# A helical minibinder against the nucleoid-associated protein AMS14_10825

The surface that the binder covers is largely hydrophobic, formed by helices rich in leucine and methionine and by a loop containing prolines. It belongs to the nucleoid-associated protein AMS14_10825 from unclassified Planctomycetota, and the sequence used here may be a single domain of that protein.

Target sequence: MAGIGDLVGMMRNLGGLQAKVQAAQDELARQTAEGSAGGGMVIAKVNGRLDLVDLVIEPEMAGDDVELLQDMVKAAVCQAMDKARDLQRQEFSKLLGGMPLPPGLEGLLGQ

The binder is a minibinder of 72 residues with three helices.

Starting binder sequence: SERLERIMEAVRELMEEPDPDPAVLVGALIFLIFVNGQNGGPPEAEAFIEEVQAEAAVRLREAIEEEERRSN

Backbone model:
Amino acid sequence: MAGIGDLVGMMRNLGGLQAKVQAAQDELARQTAEGSAGGGMVIAKVNGRLDLVDLVIEPEMAGDDVELLQDMVKAAVCQAMDKARDLQRQEFSKLLGGMPLPPGLEGLLGQ
Amino acid sequence: SERLERIMEAVRELMEEPDPDPAVLVGALIFLIFVNGQNGGPPEAEAFIEEVQAEAAVRLREAIEEEERRSN
Repeated sequence: MAGIGDLVGMMRNLGGLQAKVQAAQDELARQTAEGSAGGGMVIAKVNGRLDLVDLVIEPEMAGDDVELLQDMVKAAVCQAMDKARDLQRQEFSKLLGGMPLPPGLEGLLGQ
Repeated sequence: SERLERIMEAVRELMEEPDPDPAVLVGALIFLIFVNGQNGGPPEAEAFIEEVQAEAAVRLREAIEEEERRSN
């Protein structure tokens, strides 16, 4: 648990804390995560802010079965989003710097 | 977002406890700022963040005063 001196320092430099959070958010925007479906025939890329930044579909998937294509795109995007949430957790963990995660918030970090 | 609203509710419950741990409140503050920055949160989220910040400051001041009392 962080000592009182550490907490006072953080509160006295609240502008610095907000800047650190902004830097973490900026870093997340530069990071990407990739999801795939159909053995790599659909690849989705999502950044750490959960923006979809790329979607690649092999021509073979652009055929007759629209429902199959839709299912594969959803799967690839969902996988990419799950990995991007891992990136968010990693950046947030750096901000905590060893401080405990507040009770009741643990499940919300990963969802 | 629904995620941010659930986080705000969980933090409200922490603040309603009779003697909230200031480290927990600072961690909650960091979490709120982090999530709010991801999604462009609603105006009430910024007001709530200020409220949590004020409460954490009060609890830290109380902890400092308690530490000084024990030093006497």

All structures and effects on binding described here come from computation, and none from experiment. Each variant carries one mutation and is compared with the current lead, which at first is the starting design.

## 1. Arginine to glutamate in the first helix

The first variant changes R to E at position 3, and computed binding stays about the same. The binder's R3 hydrogen-bonds to the backbone of target L108 and L109. Glutamate bonds to the backbone of target G110 instead, and the backbone of binder Q38 gains a hydrogen bond to target R49. The target's tail seems able to accommodate either charge. The starting design remains the lead.

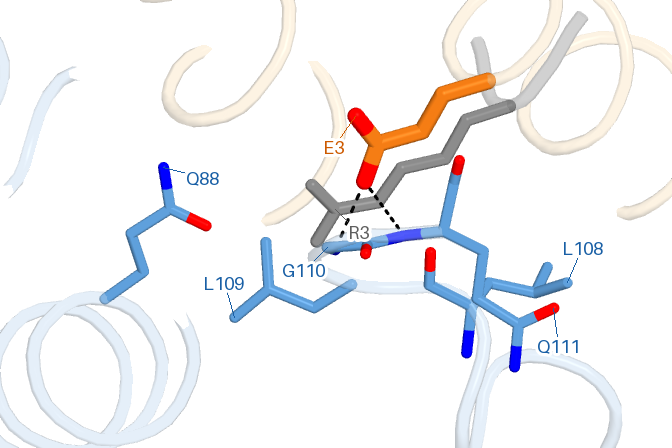
R to E at binder position 3 beside target L108, L109 and G110, with the old side chain in gray, the new one in orange and target residues in blue. Here and below, any dashes link polar atoms that lie close in one sampled model; the text counts only contacts that most of the models share.

## 2. Leucine to serine in the second helix

With L to S at position 29, the predicted effect is roughly neutral. Leucine rests against target M11, and a small polar serine would be expected to give up that hydrophobic contact. The variant's binding arrangement is too uncertain to show whether it does, so this is weak evidence of tolerance. L29 stays.

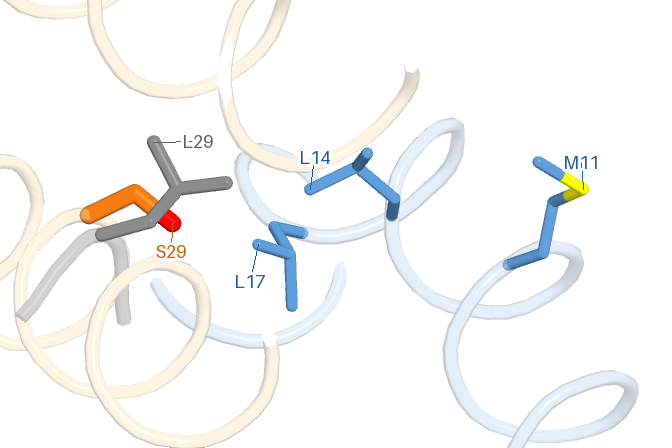
L to S at binder position 29, near target M11, L14 and L17.

## 3. Glycine to valine in the second helix

Changing G to V at position 27 leaves the modelled interaction much as it was. Glycine only grazes target F92, L96, M99 and P102, whereas valine sits against M99, L101 and P102 of the target loop. There appears to be room for a small branched side chain, but filling it brings no clear gain, and the mutation is dropped.

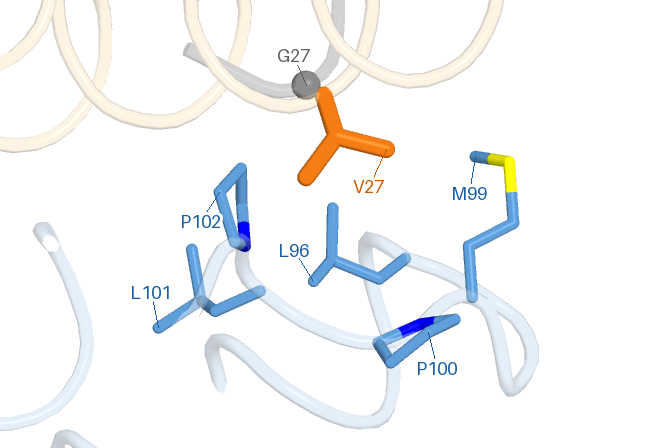
G to V at binder position 27, with target L96 and the loop from M99 to P102.

## 4. Proline to tyrosine in the second helix

P to Y at position 22 makes little difference to computed binding. Proline makes only glancing contact with target L7, while the larger tyrosine lies against both I4 and L7. Elsewhere, binder A56 loses contact with target M11, so the gain and the loss may cancel. The lead keeps P22.

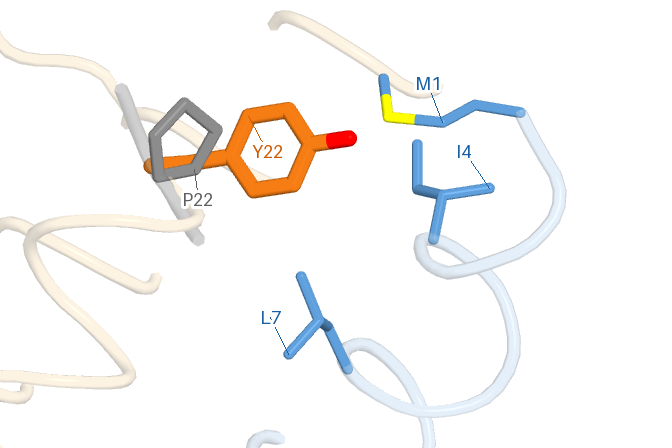
P to Y at binder position 22, beside target M1, I4 and L7.

## 5. Isoleucine to valine in the second helix

For I to V at position 30, the modelled interaction is essentially unchanged. Isoleucine contacts target M10, L17 and M99. Valine retains L17 but otherwise meets F92, L95 and L96, and binder F31 picks up target L101. One set of hydrophobic partners apparently substitutes for another, and the starting design continues as lead.

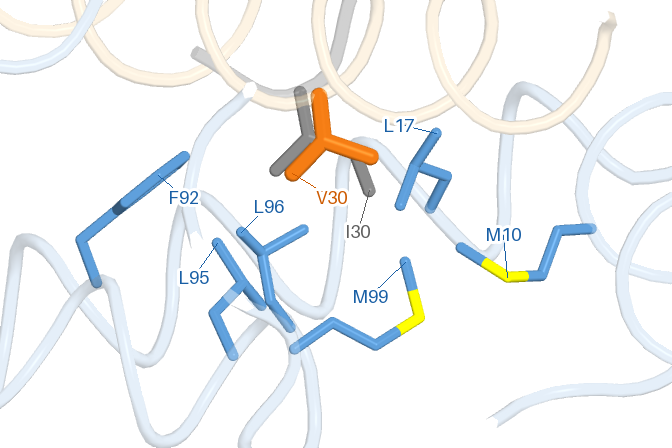
I to V at binder position 30, among target M10, L17, F92, L95, L96 and M99.

## 6. Isoleucine to glutamine in the second helix

When the binder takes I to Q at position 33, computed binding goes up. Isoleucine lies against target Q18 and V21, and glutamine against L17 and V21. Glutamine's methylene groups can cover nonpolar residues while its amide remains available to water, which may suit the edge of a hydrophobic patch.

Contacts also shift along the helix. Binder A23 gains target M10, binder L29 gains target L17, and the backbone of binder G37 hydrogen-bonds to target R49. Meanwhile, binder V26 loses target L7 and M11, and binder I30 loses target M10. The benefit may therefore come from the way the whole helix settles. This variant becomes the current lead.

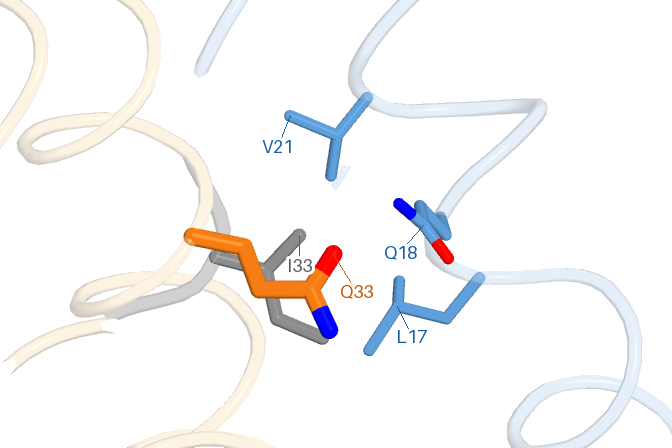
I to Q at binder position 33, next to target L17, Q18 and V21.

## 7. Phenylalanine to isoleucine in the second helix

F to I at position 34 sends computed binding sharply down. In the current lead, the phenylalanine nestles among target L28, Q88, F92 and L95, and its backbone hydrogen-bonds to target Q25. The isoleucine variant cannot be placed reliably on the target, so its contacts are unknown. A plausible inference is that a shorter, branched side chain cannot span the space that the flat ring fills. F34 is retained.

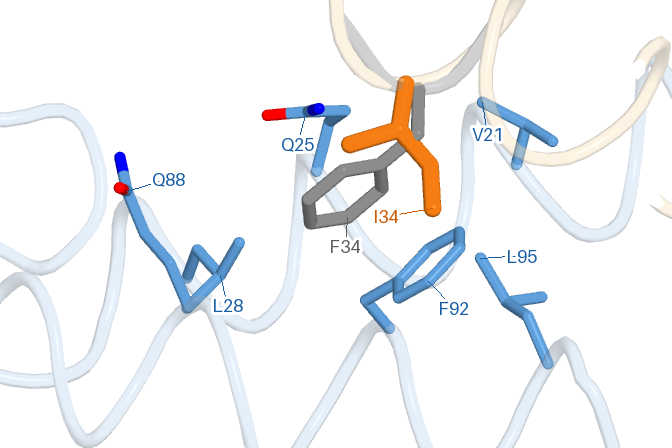
F to I at binder position 34, with the variant superimposed on the earlier design's pose, among target V21, Q25, L28, Q88, F92 and L95.

## 8. Leucine to phenylalanine in the third helix

The modelled interaction gets weaker with L to F at position 60. Leucine contacts target M10 and M11, and phenylalanine keeps both while adding L7. The contacts alone do not explain the decline, although a bulky, rigid ring may fit poorly against this target helix. The lead is unchanged.

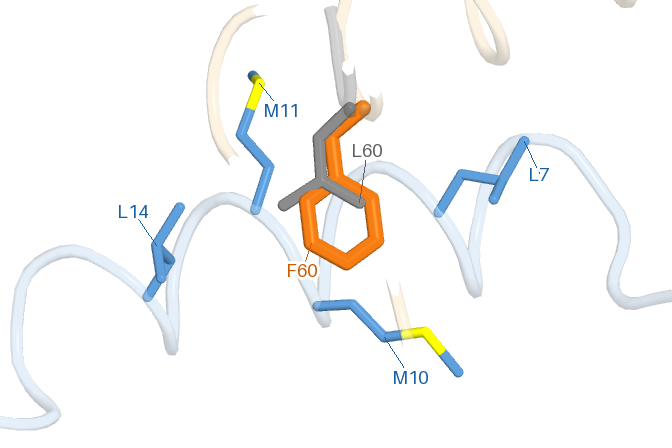
L to F at binder position 60, facing target L7, M10, M11 and L14.

## 9. Arginine to asparagine in the third helix

R to N at position 61 has no appreciable predicted effect. Both side chains merely brush target M11. The position seems peripheral enough that neither its length nor its positive charge matters much, and the lead keeps R61.

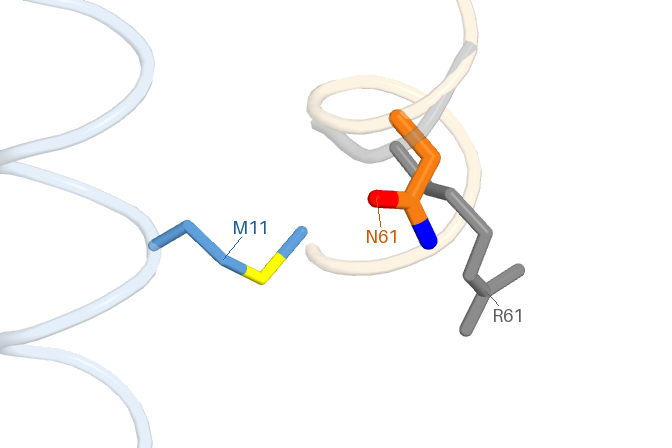
R to N at binder position 61, near target M11.

## 10. Leucine to tyrosine in the third helix

With L to Y at position 60, the modelled interaction gets much weaker. Leucine lies against target M10 and M11, but the prediction offers no dependable arrangement for the tyrosine variant. Taken with the phenylalanine result, this suggests that aromatic bulk is unwelcome here. Tyrosine may pay a further price for bringing a hydroxyl group into nonpolar surroundings. L60 stays.

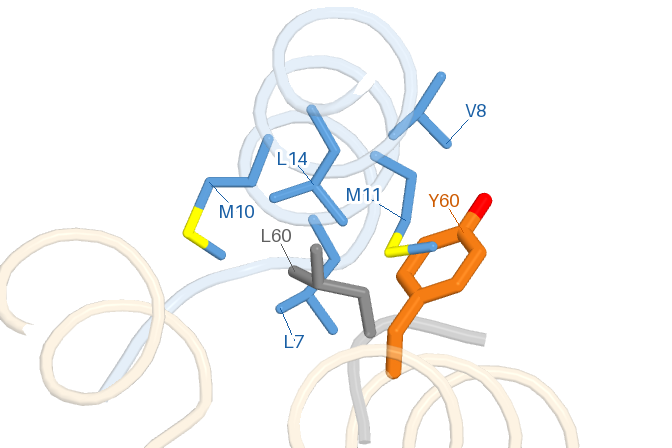
L to Y at binder position 60, with target L7, V8, M10, M11 and L14.

## 11. Alanine to glycine in the third helix

Computed binding holds roughly steady after A to G at position 63. Alanine's methyl group meets target L7, which glycine hardly reaches. Binder L60 gains contact with that same leucine, perhaps making up the loss. The mutation is not carried forward.

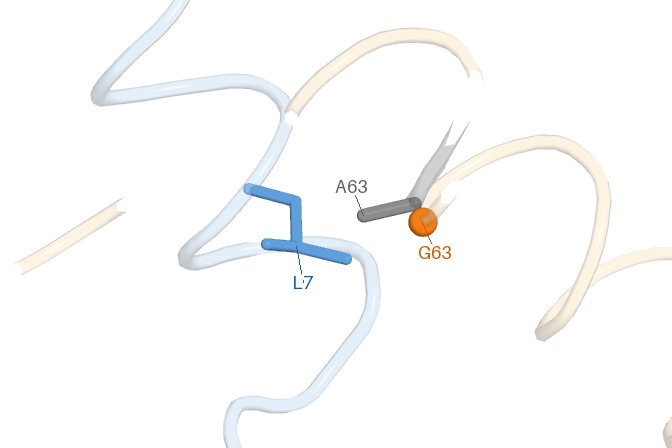
A to G at binder position 63, opposite target L7.

## 12. Phenylalanine to leucine in the second helix

For F to L at position 31, the predicted effect is strongly positive. Phenylalanine contacts target F92, L105, L108 and L109. Leucine keeps F92, L105 and L109, and trades L108 for L101 in the loop. The binder's first helix adjusts too: R3 meets target L108 as R6 leaves it, and I7 and A10 gain target L105. Farther away, binder Q53 loses target L14.

A smaller, more adaptable side chain may let the target's leucine-rich end fit more closely against the first and second helices. The variant becomes the current lead, carrying both Q33 and L31.

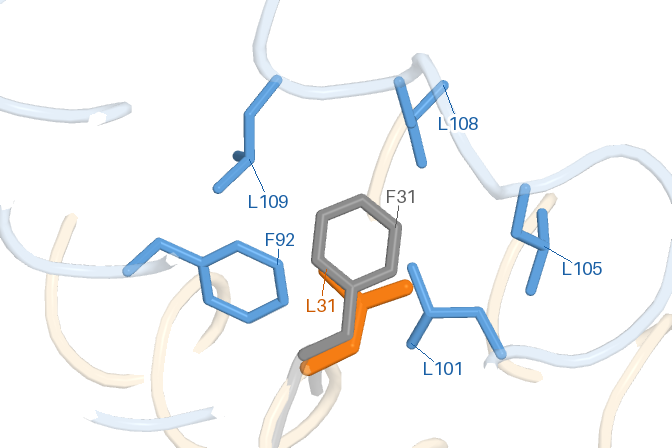
F to L at binder position 31, surrounded by target F92, L101, L105, L108 and L109.

## 13. Glycine to isoleucine in the second helix

Computed binding goes down with G to I at position 27. Glycine lies just within reach of target L96, M99, P100 and L101, while isoleucine makes firm contact with L96, M99 and P102. Binder L14, F34 and Q53 gain contacts with target L105, E91 and L14, respectively. However, binder I7 and A10 lose target L105, and binder A23 loses target P100.

The added bulk may displace the target loop. Valine is tolerated here in the starting design, so either the extra carbon or the altered surroundings could account for the difference. The lead keeps G27.

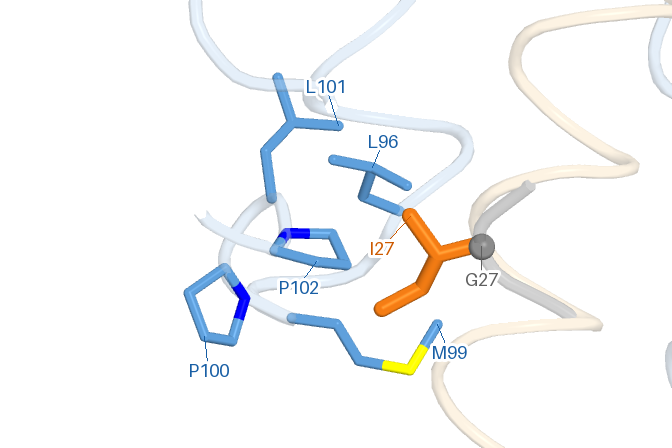
G to I at binder position 27, with target L96, M99, P100, L101 and P102.

## 14. Alanine to glutamate in the second helix

A to E at position 23 has a negative predicted effect. Alanine fits against target M10 and P100, and glutamate reaches M99 as well. Binder V24 loses target P100, while binder L14 gains target P102 and binder F34 gains side-chain contact with target Q25. The likely difficulty is a carboxylate among methionine and proline side chains, which cannot compensate its charge. A23 is retained.

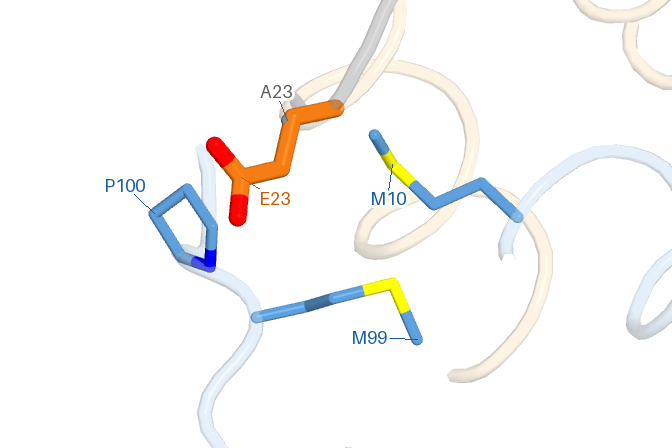
A to E at binder position 23, beside target M10, M99 and P100.

## 15. Leucine to isoleucine in the third helix

After L to I at position 60, the modelled interaction is about as strong as before. In the current lead, leucine contacts target M10, M11 and L14, and isoleucine exchanges L14 for L7. Binder A57 also gains target M11, and binder R3 hydrogen-bonds to the backbone of target Q111. Alongside the two aromatic variants, this points to a site suited to a medium-sized aliphatic residue, with some freedom in branching. Leucine remains in place.

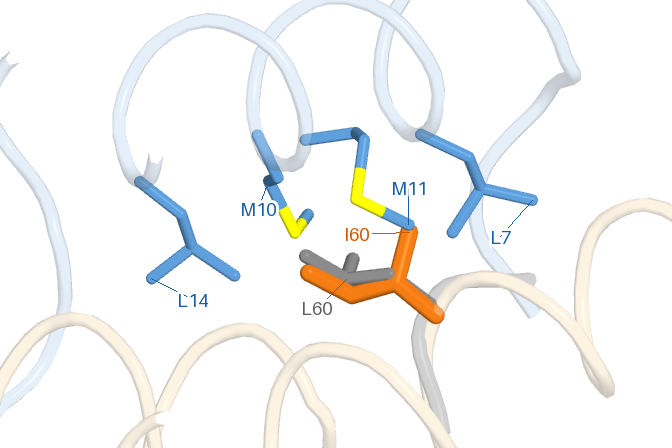
L to I at binder position 60, facing target L7, M10, M11 and L14.

## 16. Glutamate to glutamine in the third helix

The predicted effect of E to Q at position 68 is negligible. Both residues lie against target I4. Because they have nearly the same shape, the contact probably depends on their shared carbon chain and little on charge. The lead does not change.

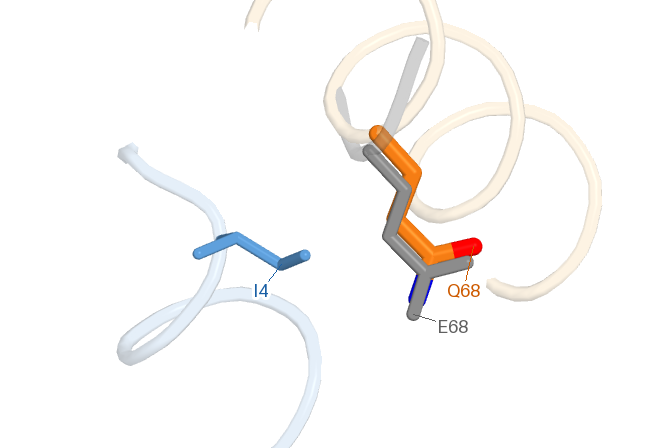
E to Q at binder position 68, next to target I4.

## 17. Glutamine to leucine in the second helix

With Q to L at position 38, the modelled interaction gets stronger. Glutamine only skims target Q25, R49 and Q88, whereas leucine settles against Q25 and Q88. Binder F34 gains target E91, and target L14 switches partners from binder L60 to binder Q53. Even polar residues offer nonpolar surface along their carbon chains, and leucine may cover that surface better than glutamine does. L38 joins Q33 and L31 in the current lead.

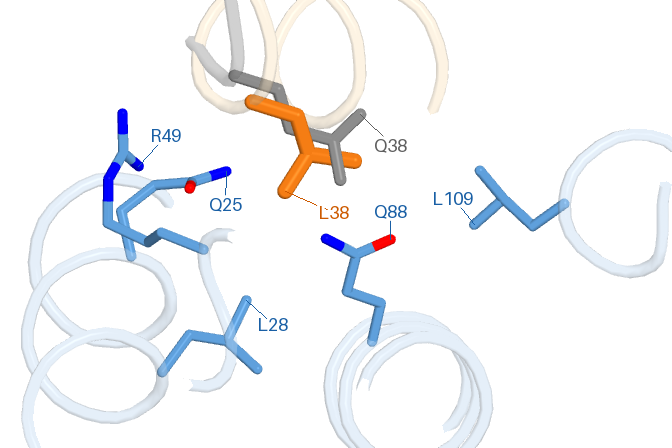
Q to L at binder position 38, near target Q25, L28, R49, Q88 and L109.

## 18. Isoleucine to leucine in the second helix

I to L at position 30 brings computed binding down. Isoleucine now sits among target L17, F92, L95 and L96, and leucine keeps these while adding M99. Binder R3 gains hydrogen bonds to target Q88 and the backbone of target L109, binder R6 gains target L108, and binder F34 loses target E91.

These contacts give no clear reason for the decline. Since valine is tolerated in the starting design, the site may prefer the branching close to the backbone that valine and isoleucine share. The lead keeps I30.

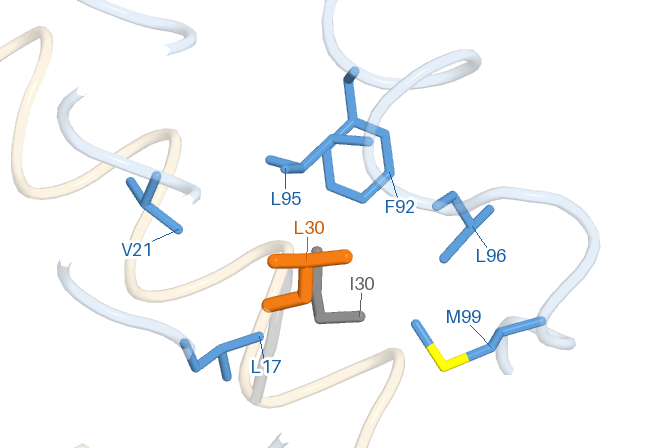
I to L at binder position 30, among target L17, V21, F92, L95, L96 and M99.

## The resulting design

The best design overall is variant 17, which combines F to L at position 31, I to Q at position 33 and Q to L at position 38. Its computed binding is far stronger than that of the starting design, and its interface is predicted with confidence.

Final binder sequence: SERLERIMEAVRELMEEPDPDPAVLVGALILLQFVNGLNGGPPEAEAFIEEVQAEAAVRLREAIEEEERRSN

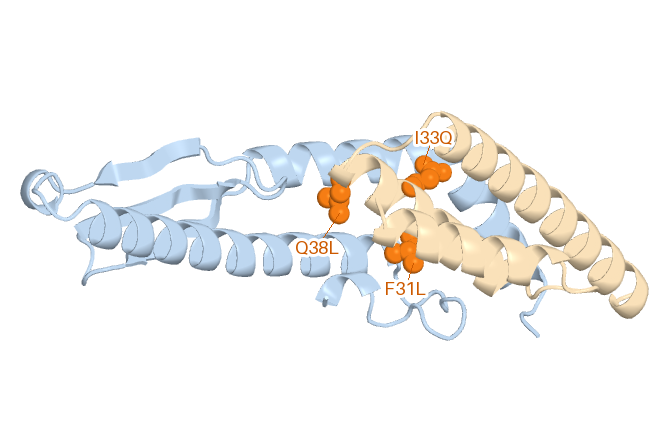
The whole final complex, with the target in pale blue, the binder in pale orange and the side chains that differ from the start as orange spheres.

## What this target wants from a binder

The predictions favor an interface carried by the binder's second helix, with hydrophobic side chains matched closely in shape to their sites. Around target F92, they favor phenylalanine at position 34, leucine at 31 and isoleucine at 30, where valine is also tolerated in the starting design. Nearby, they favor glutamine at 33 against target L17 and V21, and leucine at 38 against target Q25 and Q88. Beside the target loop, alanine at 23 and glycine at 27 are the preferred small residues.

The other helices supply flanking contacts. Binder I7 and A10 meet target L105, while position 60 calls for leucine or isoleucine against target M10 and M11. Positions 3, 22, 61, 63 and 68 each accept the one substitution tried with little predicted effect.

The predictions argue against aromatic rings at 60, glutamate at 23, isoleucine at 27 or 34, and leucine at 30. On this surface, a side chain that touches more of the target does not necessarily improve computed binding, and fit appears to matter more than reach.